# A minibinder against an M67 family metallopeptidase

The starting design is a helical minibinder of 65 residues, set against an M67 family metallopeptidase from Acidimicrobiales. Every structure and outcome here is a model's prediction, a plausible estimate rather than a measurement.

Target sequence: MLHLDPAARDLLVAHALGGYPDEACGLLGGRVLEGLDPDGLPRATVEAFVPTRNHDASSRTYTIGPEGFLAADRQLDPLGLDQVGVAHSHTHSEAWPSETDVDKADNPLLEGWHYVIVSLRDPSPVLRSFLLAGRRVREEEVVLGRSGA

Starting binder sequence: RLAELMEEVLDGNPDKETIEEIIKELRKRKSIPFKRLKELLKEALRNNASKEEIVDIIKEFFSIF

Predicted structure:
């Protein structure tokens, strides 16, 4: 279950639109929450989105690279936020992980990371979130939450 | 601080002190990628890994993204 701050969602969607027709990508800043959701999936907040350059410059693949990863740490660490996942856009397909997305996530270092996909195929952007550990696609609930401001 | 230390490693020739500072900074992180990297670096130091081996570990970590 992913508790997505509306400001982070809006920035992610804007970044995705700005990258069209290439895939856009970035890192999700938030907090790991204790326990599991009703479906037995990990829980996290997303309180920030850090836009990164897609070093592939491609409508089909993305690479963040060390520059983007380190820039995200510089932004998130002073806020007390951790990197809880990654987001990218699909410019011509649905918000569902491709074989390439699953292959990229198939790494023990990334176990428990949240994968947000924004599809720009349809007139209105569609955002869905997944856990991809063990090459299994498990969609998680996204709850749009307001911080108690 | 972590980002600066990692850039030093990627640019050249890290000494043991730099790697120990990276491990110290990684202890502050709760996300799985950072926890796993910390474990790999601690293991490499225990095994007297060369500077080249340590740089390769860090490069491989970044290649995942």
């Amino acid at each position: 279950m992913l508790h997505l701050d509306p400001a982070a969602r809006d920035l992610l969607v804007a970044h995705a639109l700005g990258g069209y027709p290439d895939e856009a990508c970035g890192l999700l800043g938030g907090r790991v929450l204790e326990g599991l959701d009703p479906d037995g999936l990990p829980r996290a907040t997303v309180e920030a989105f850090v836009p990164t350059r897609n070093h592939d410059a491609s409508s089909r693949t993305y690479t963040i690279g060390p520059e983007g990863f380190l820039a995200a740490d510089r932004q998130l660490d002073p806020l007390g936020l951790d990197q809880v996942g990654v987001a990218h856009s699909h410019t011509h397909s649905e918000a569902w992980p491709s074989e390439t997305d699953v292959d990229k996530a198939d790494n023990p270092l990334l176990e428990g990371w949240h994968y947000v996909i924004v599809s720009l195929r349809d007139p209105s952007p569609v955002l869905r979130s997944f856990l991809l550990a063990g090459r299994r696609v498990r969609e998680e609930e996204v709850v749009l939450g307001r911080s108690g401001a | 601080r972590l980002a600066e230390l990692m850039e030093e490693v990627l640019d050249g020739n890290p000494d043991k002190e730099t790697i120990e500072e990276i491990i110290k900074e990684l202890r502050k992180r709760k996300s799985i990628p950072f926890k796993r990297l910390k474990e790999l670096l601690k293991e490499a130091l225990r095994n007297n890994a060369s500077k080249e081996e340590i740089v390769d570990i860090i490069k491989e970590f970044f290649s995942i993204f």

The binder's first helix lies against target Leu70 and Arg74. Its central loop meets target Asp73, Asp77 and Asp82. Its third and fourth helices and terminal Phe65 cover a nonpolar patch that includes target Phe69, Leu109, Leu110 and Trp113. All replacements are in the binder, and each trial is built on and compared with the best design so far.

## The first helix and the nonpolar patch

Trial 1 changes Glu7 to Gln, and the ranking holds steady. Glu7 forms a salt bridge with target Arg74, whereas the neutral Gln rests on target Leu70. That bridge appears dispensable, but Glu7 stays.

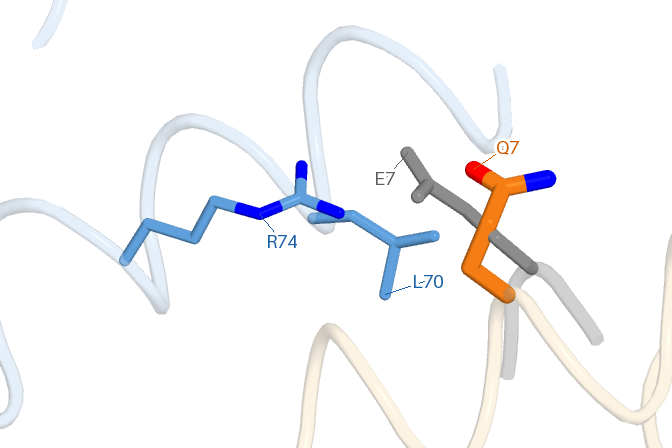
Glu7 to Gln beside target Leu70 and Arg74, with the old side chain gray, the new one orange and target residues blue. In every panel, a dashed line is a polar contact in that particular model; the description keeps to bonds found in a majority of the models.

Trial 2 combines Ala3 to Leu with Phe65 to Gln. It ranks worse and is dropped. Ala3 fits against target Leu70 and Arg74, while Phe65 lies on target Phe69, Leu110 and Trp113. The model cannot place the variant confidently. Crowding at position 3 or loss of the aromatic ring could be responsible.

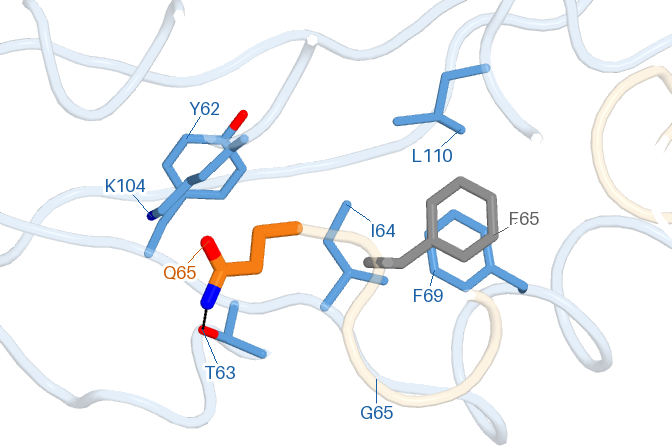
Phe65 to Gln, with target residues including Phe69, Lys104 and Leu110.

Trial 3 makes Phe62 to Leu and Ile64 to Leu, a predicted gain that becomes the best design so far. Leu62 still touches target Pro66, Phe69 and Leu70, and Leu64 still touches target Asn107, Leu109 and Leu110. Binder Pro33 gains contact with target Leu110, while Phe65 loses a backbone hydrogen bond to target Lys104. The leucines may fit the same surface more comfortably, though neither can be credited alone.

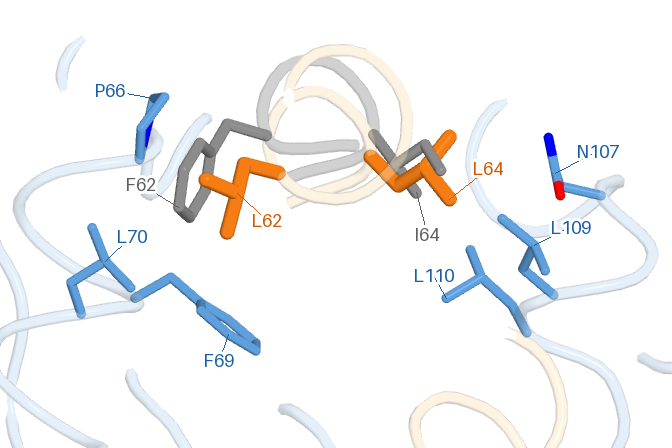
Phe62 to Leu and Ile64 to Leu against target Pro66, Phe69, Leu70, Asn107, Leu109 and Leu110.

With Glu4 to Asp, trial 4 ranks about the same. Glu4 has no stable partner, and Asp forms a salt bridge with target Arg74. Exposed ion pairs often add little because water competes for both charges, which may apply here. Glu4 remains.

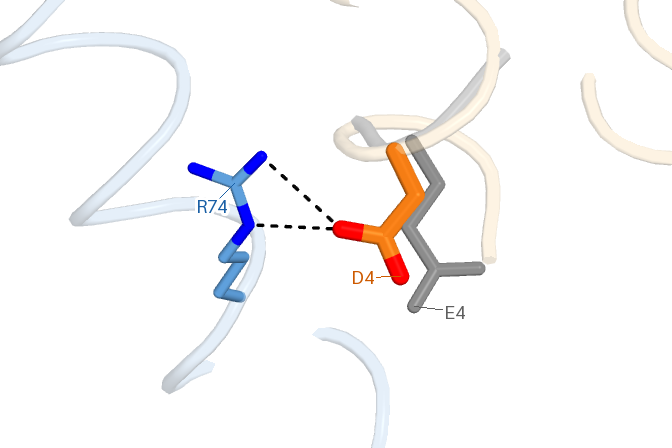
Glu4 to Asp beside target Arg74.

Trial 5 pairs Phe34 to Tyr with Leu64 to Phe; it ranks lower and is set aside. Tyr34 stays on target Phe69 and adds a hydrogen bond to target Asp73, but leaves target Gln83. Phe64 loses target Leu109, and binder Ser31 loses its hydrogen bonds to target Asp82. Either larger side chain may shift the binder enough to disturb its loop.

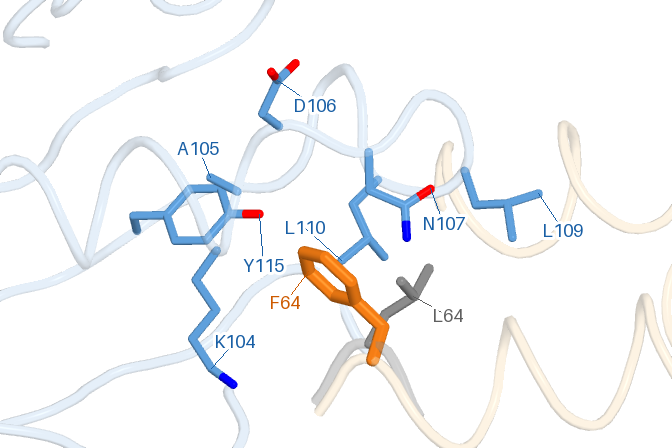
Leu64 to Phe among target residues including Asn107, Leu109 and Leu110.

In trial 6, Arg36 to Ile and Leu40 to His leave the ranking essentially unchanged, and neither is kept. Ile36 retains contact with target Leu109 but gives up arginine's hydrogen bond to the target Pro108 backbone and its salt bridge with target Glu111. His40 only grazes target Leu109, where Leu40 packs. This edge of the patch seems tolerant.

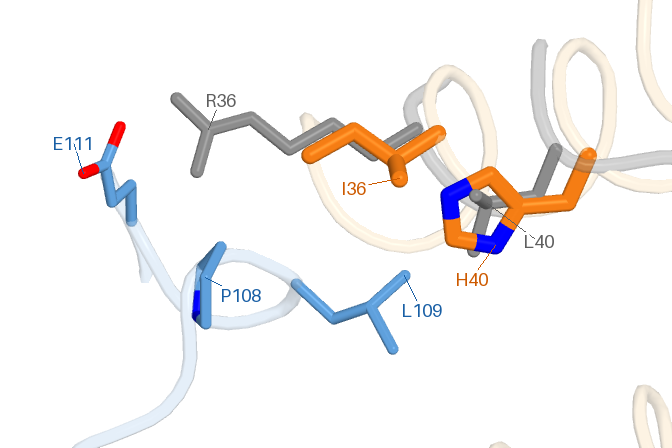
Arg36 to Ile and Leu40 to His near target Pro108, Leu109 and Glu111.

Trial 7 brings together Leu2 to Lys, Lys30 to Leu, Leu62 to Ile and Leu64 to Arg. The predicted loss is large, and all are discarded. No reliable binding arrangement emerges. Leu2 has little target contact to lose, and Lys30 hydrogen-bonds through its backbone. Putting a charge against target Leu109 and Leu110 makes Arg64 a plausible cause, but it is not tested alone.

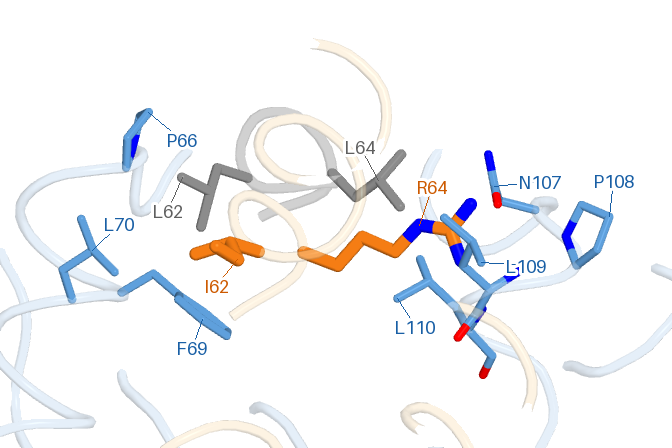
Leu64 to Arg and Leu62 to Ile, laid onto the earlier design's pose, near target Pro66, Phe69, Leu70, Leu109 and Leu110.

## The target's aspartates and the neighboring patch

Trial 8, Glu25 to Gln, makes no appreciable difference to the ranking. Glu25 sits near the like charge of target Asp77, and Gln has no lasting target contact. Any repulsion it relieves is probably weak, and Glu25 stays.

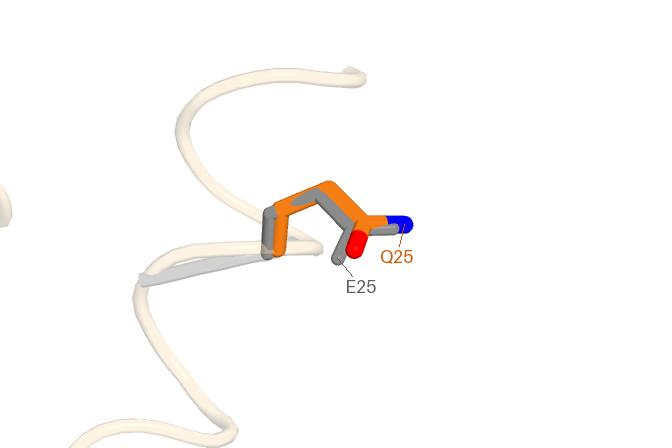
Glu25 to Gln, with no target residue close enough to be drawn.

Trial 9 changes Arg29 to Asn, and the binder is far less likely to bind, by the model. Arg29 forms salt bridges with target Asp73 and Asp77 and leans on target Asp82. The short, neutral Asn barely reaches target Asp73 and Asp82, and binder Ser31 also loses its backbone hydrogen bond to target Asp82. Arginine's reach and charge apparently secure the loop, so it is retained.

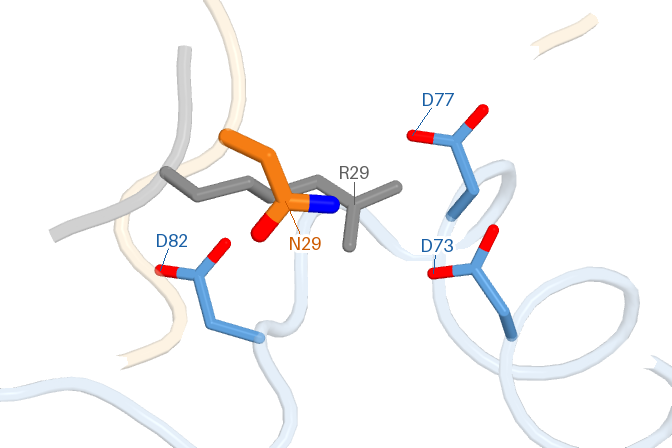
Arg29 to Asn facing target Asp73, Asp77 and Asp82.

Phe61 to Lys and Leu64 to Gln, in trial 10, rank far worse and are not adopted. Phe61 ordinarily lies on target Phe69, and Leu64 on target Asn107, Leu109 and Leu110. The variant has no dependable placement. Polar groups are costly to bury on a nonpolar surface, a likely explanation, although their separate effects are unknown.

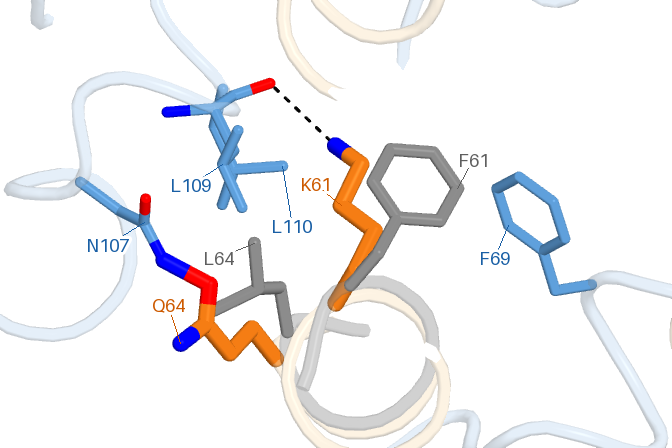
Leu64 to Gln and Phe61 to Lys near target Phe69, Asn107, Leu109 and Leu110.

## The central loop and the interface margins

Trial 11 changes Ile32 to Pro, which ranks higher and is carried forward. Ile32 touches target Glu111 and Gly112, while Pro keeps only Gly112, so added contact does not explain the gain. Proline restricts the backbone and often suits the start of a helix; it may steady the third helix here.

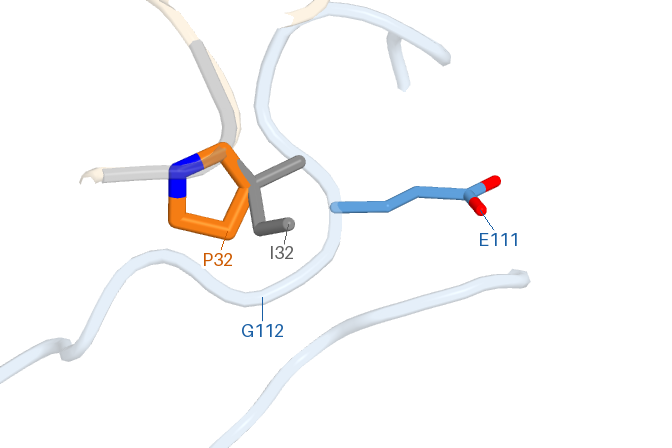
Ile32 to Pro beside target Glu111 and Gly112.

Trial 12 makes Arg1 to Glu, a predicted gain that joins the best design so far. Arg1 makes a backbone hydrogen bond to target Asp77, which Glu1 merely brushes. The contacts do not account for the result. One possibility is that a negative charge stabilizes the start of the binder's first helix.

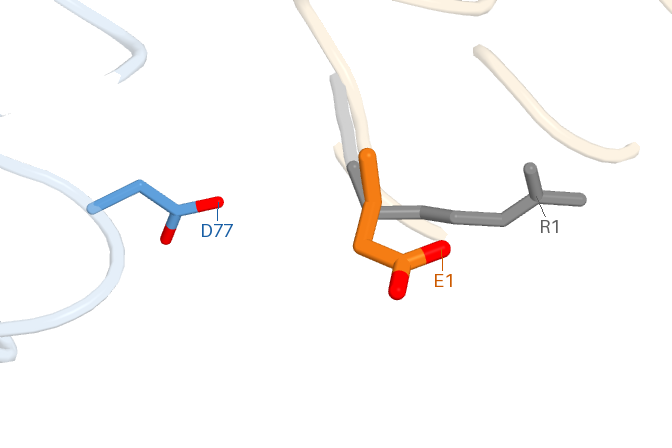
Arg1 to Glu near target Asp77.

Trial 13 combines Glu4 to Asp with Lys30 to Arg and ranks level, so neither is taken up. Asp4 again pairs with target Arg74. Arg30, like Lys, rests on target Val32 and hydrogen-bonds through its backbone to target Asp82.

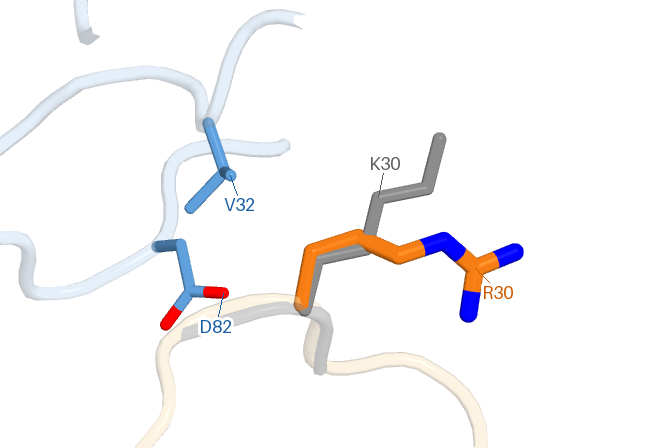
Lys30 to Arg beside target Val32 and Asp82.

Pro14 to Ala, in trial 14, leaves the prediction much as it was. Neither residue makes steady contact with the target from this loop, and Pro14 stays.

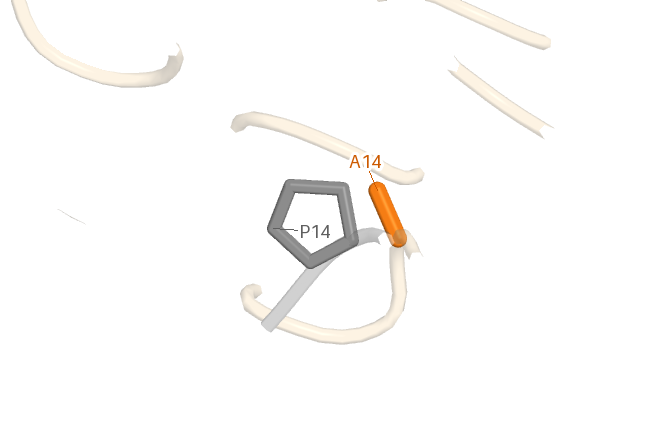
Pro14 to Ala, with no target residue near enough to be drawn.

Trial 15 reverses a charge with Lys30 to Glu, and the ranking barely moves. Glu keeps both the contact with target Val32 and the backbone hydrogen bond to target Asp82. Since Lys, Arg and Glu behave alike, the backbone probably matters more here than the charge. Lys30 remains.

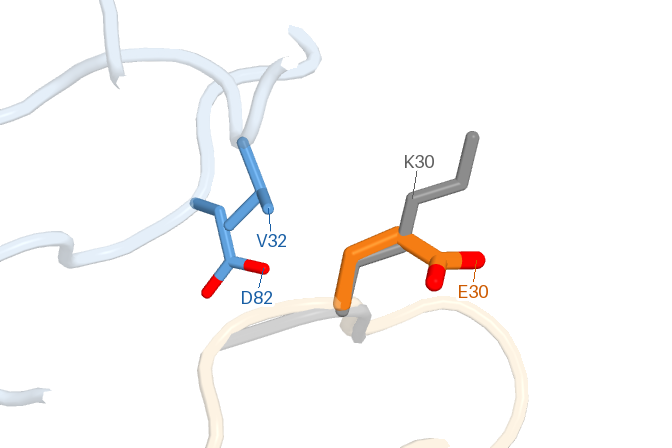
Lys30 to Glu beside target Val32 and Asp82.

Trial 16 joins Leu40 to Gln with Ser63 to Asp, for no clear predicted change, and neither is kept. Gln40 largely withdraws from target Leu109, while Asp63 skims target Pro66 where Ser has no steady contact. Both positions look peripheral.

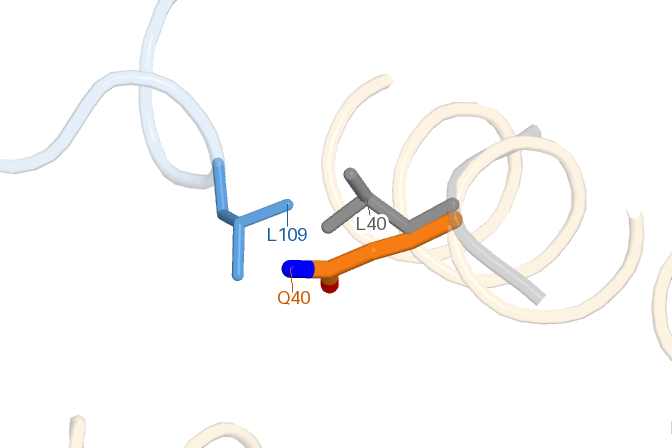
Leu40 to Gln near target Leu109.

Trial 17 changes Ser31 to Arg, which ranks lower and is left behind. Ser31 hydrogen-bonds to the target Gln83 backbone and, through its own backbone, to target Asp82. Arg loses these bonds and simply lies against target Val32 and Asp82. A small polar residue seems to suit this spot better than a long positive one, despite the nearby acid.

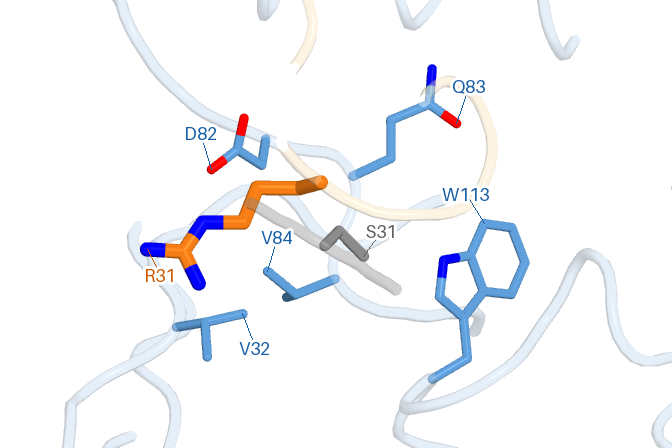
Ser31 to Arg among target Val32, Asp82, Gln83, Val84 and Trp113.

Trial 18 combines Glu7 to Gln, Thr18 to Val, Arg36 to Asn and Val55 to Ile. It ranks better, and all are kept. Gln7 trades the salt bridge for hydrogen bonds to target Glu67 and Arg74 and touches target Leu70. Asn36 hydrogen-bonds to the target backbone at Pro108 and Glu111, as Arg does, and also at Leu109. Val18 and Ile55 have no steady target contact but could affect the binder's fold. Elsewhere, binder Glu4 pairs with target Arg74. Gln7 alone made no difference in an earlier design, and the gain cannot be assigned to any single replacement.

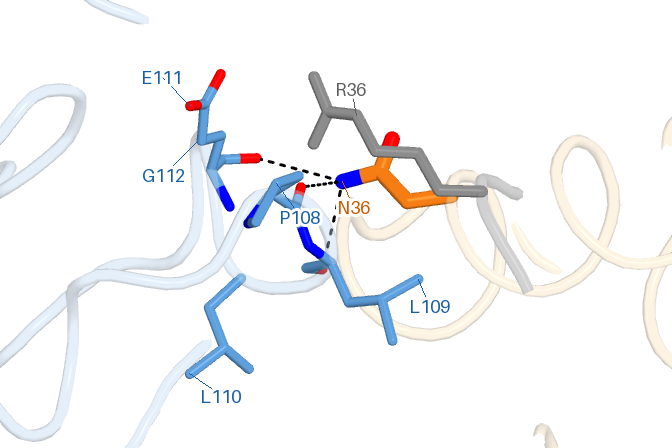
Arg36 to Asn beside target Pro108, Leu109, Leu110, Glu111 and Gly112.

## The whole interface

The best design overall comes from trial 18. It ranks far better than the start, with a confidently predicted interface, and carries Glu1, Gln7, Val18, Pro32, Asn36, Ile55, Leu62 and Leu64.

Final binder sequence: ELAELMQEVLDGNPDKEVIEEIIKELRKRKSPPFKNLKELLKEALRNNASKEEIIDIIKEFLSLF

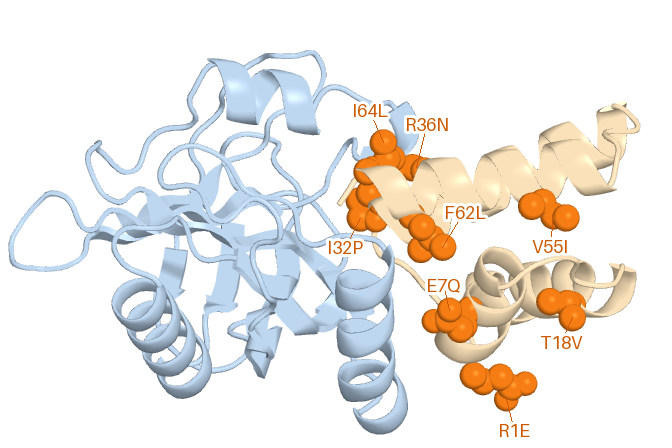
The final complex, with the target pale blue, the binder pale orange and side chains that differ from the start as orange spheres.

The predictions favor nonpolar cover over target Phe69, Leu70, Leu109, Leu110 and Trp113, supplied by binder Pro33, Phe34, Phe61, Leu62, Leu64 and Phe65. At the target's aspartates, they favor a long positive side chain at binder position 29 and a small hydrogen-bonding one at 31. They also prefer Pro at 32 and Glu at 1, and support Gln7 and Asn36 as part of a combination. Binder positions 4, 14, 25, 30, 40 and 63 tolerate the replacements tried.

The clearest things to avoid are a short neutral residue at 29 and a bulky one at 31. Polar or charged residues at 61, 64 and 65, and extra bulk at 3, 34 or 64, also look unfavorable, though that evidence comes only from combined replacements.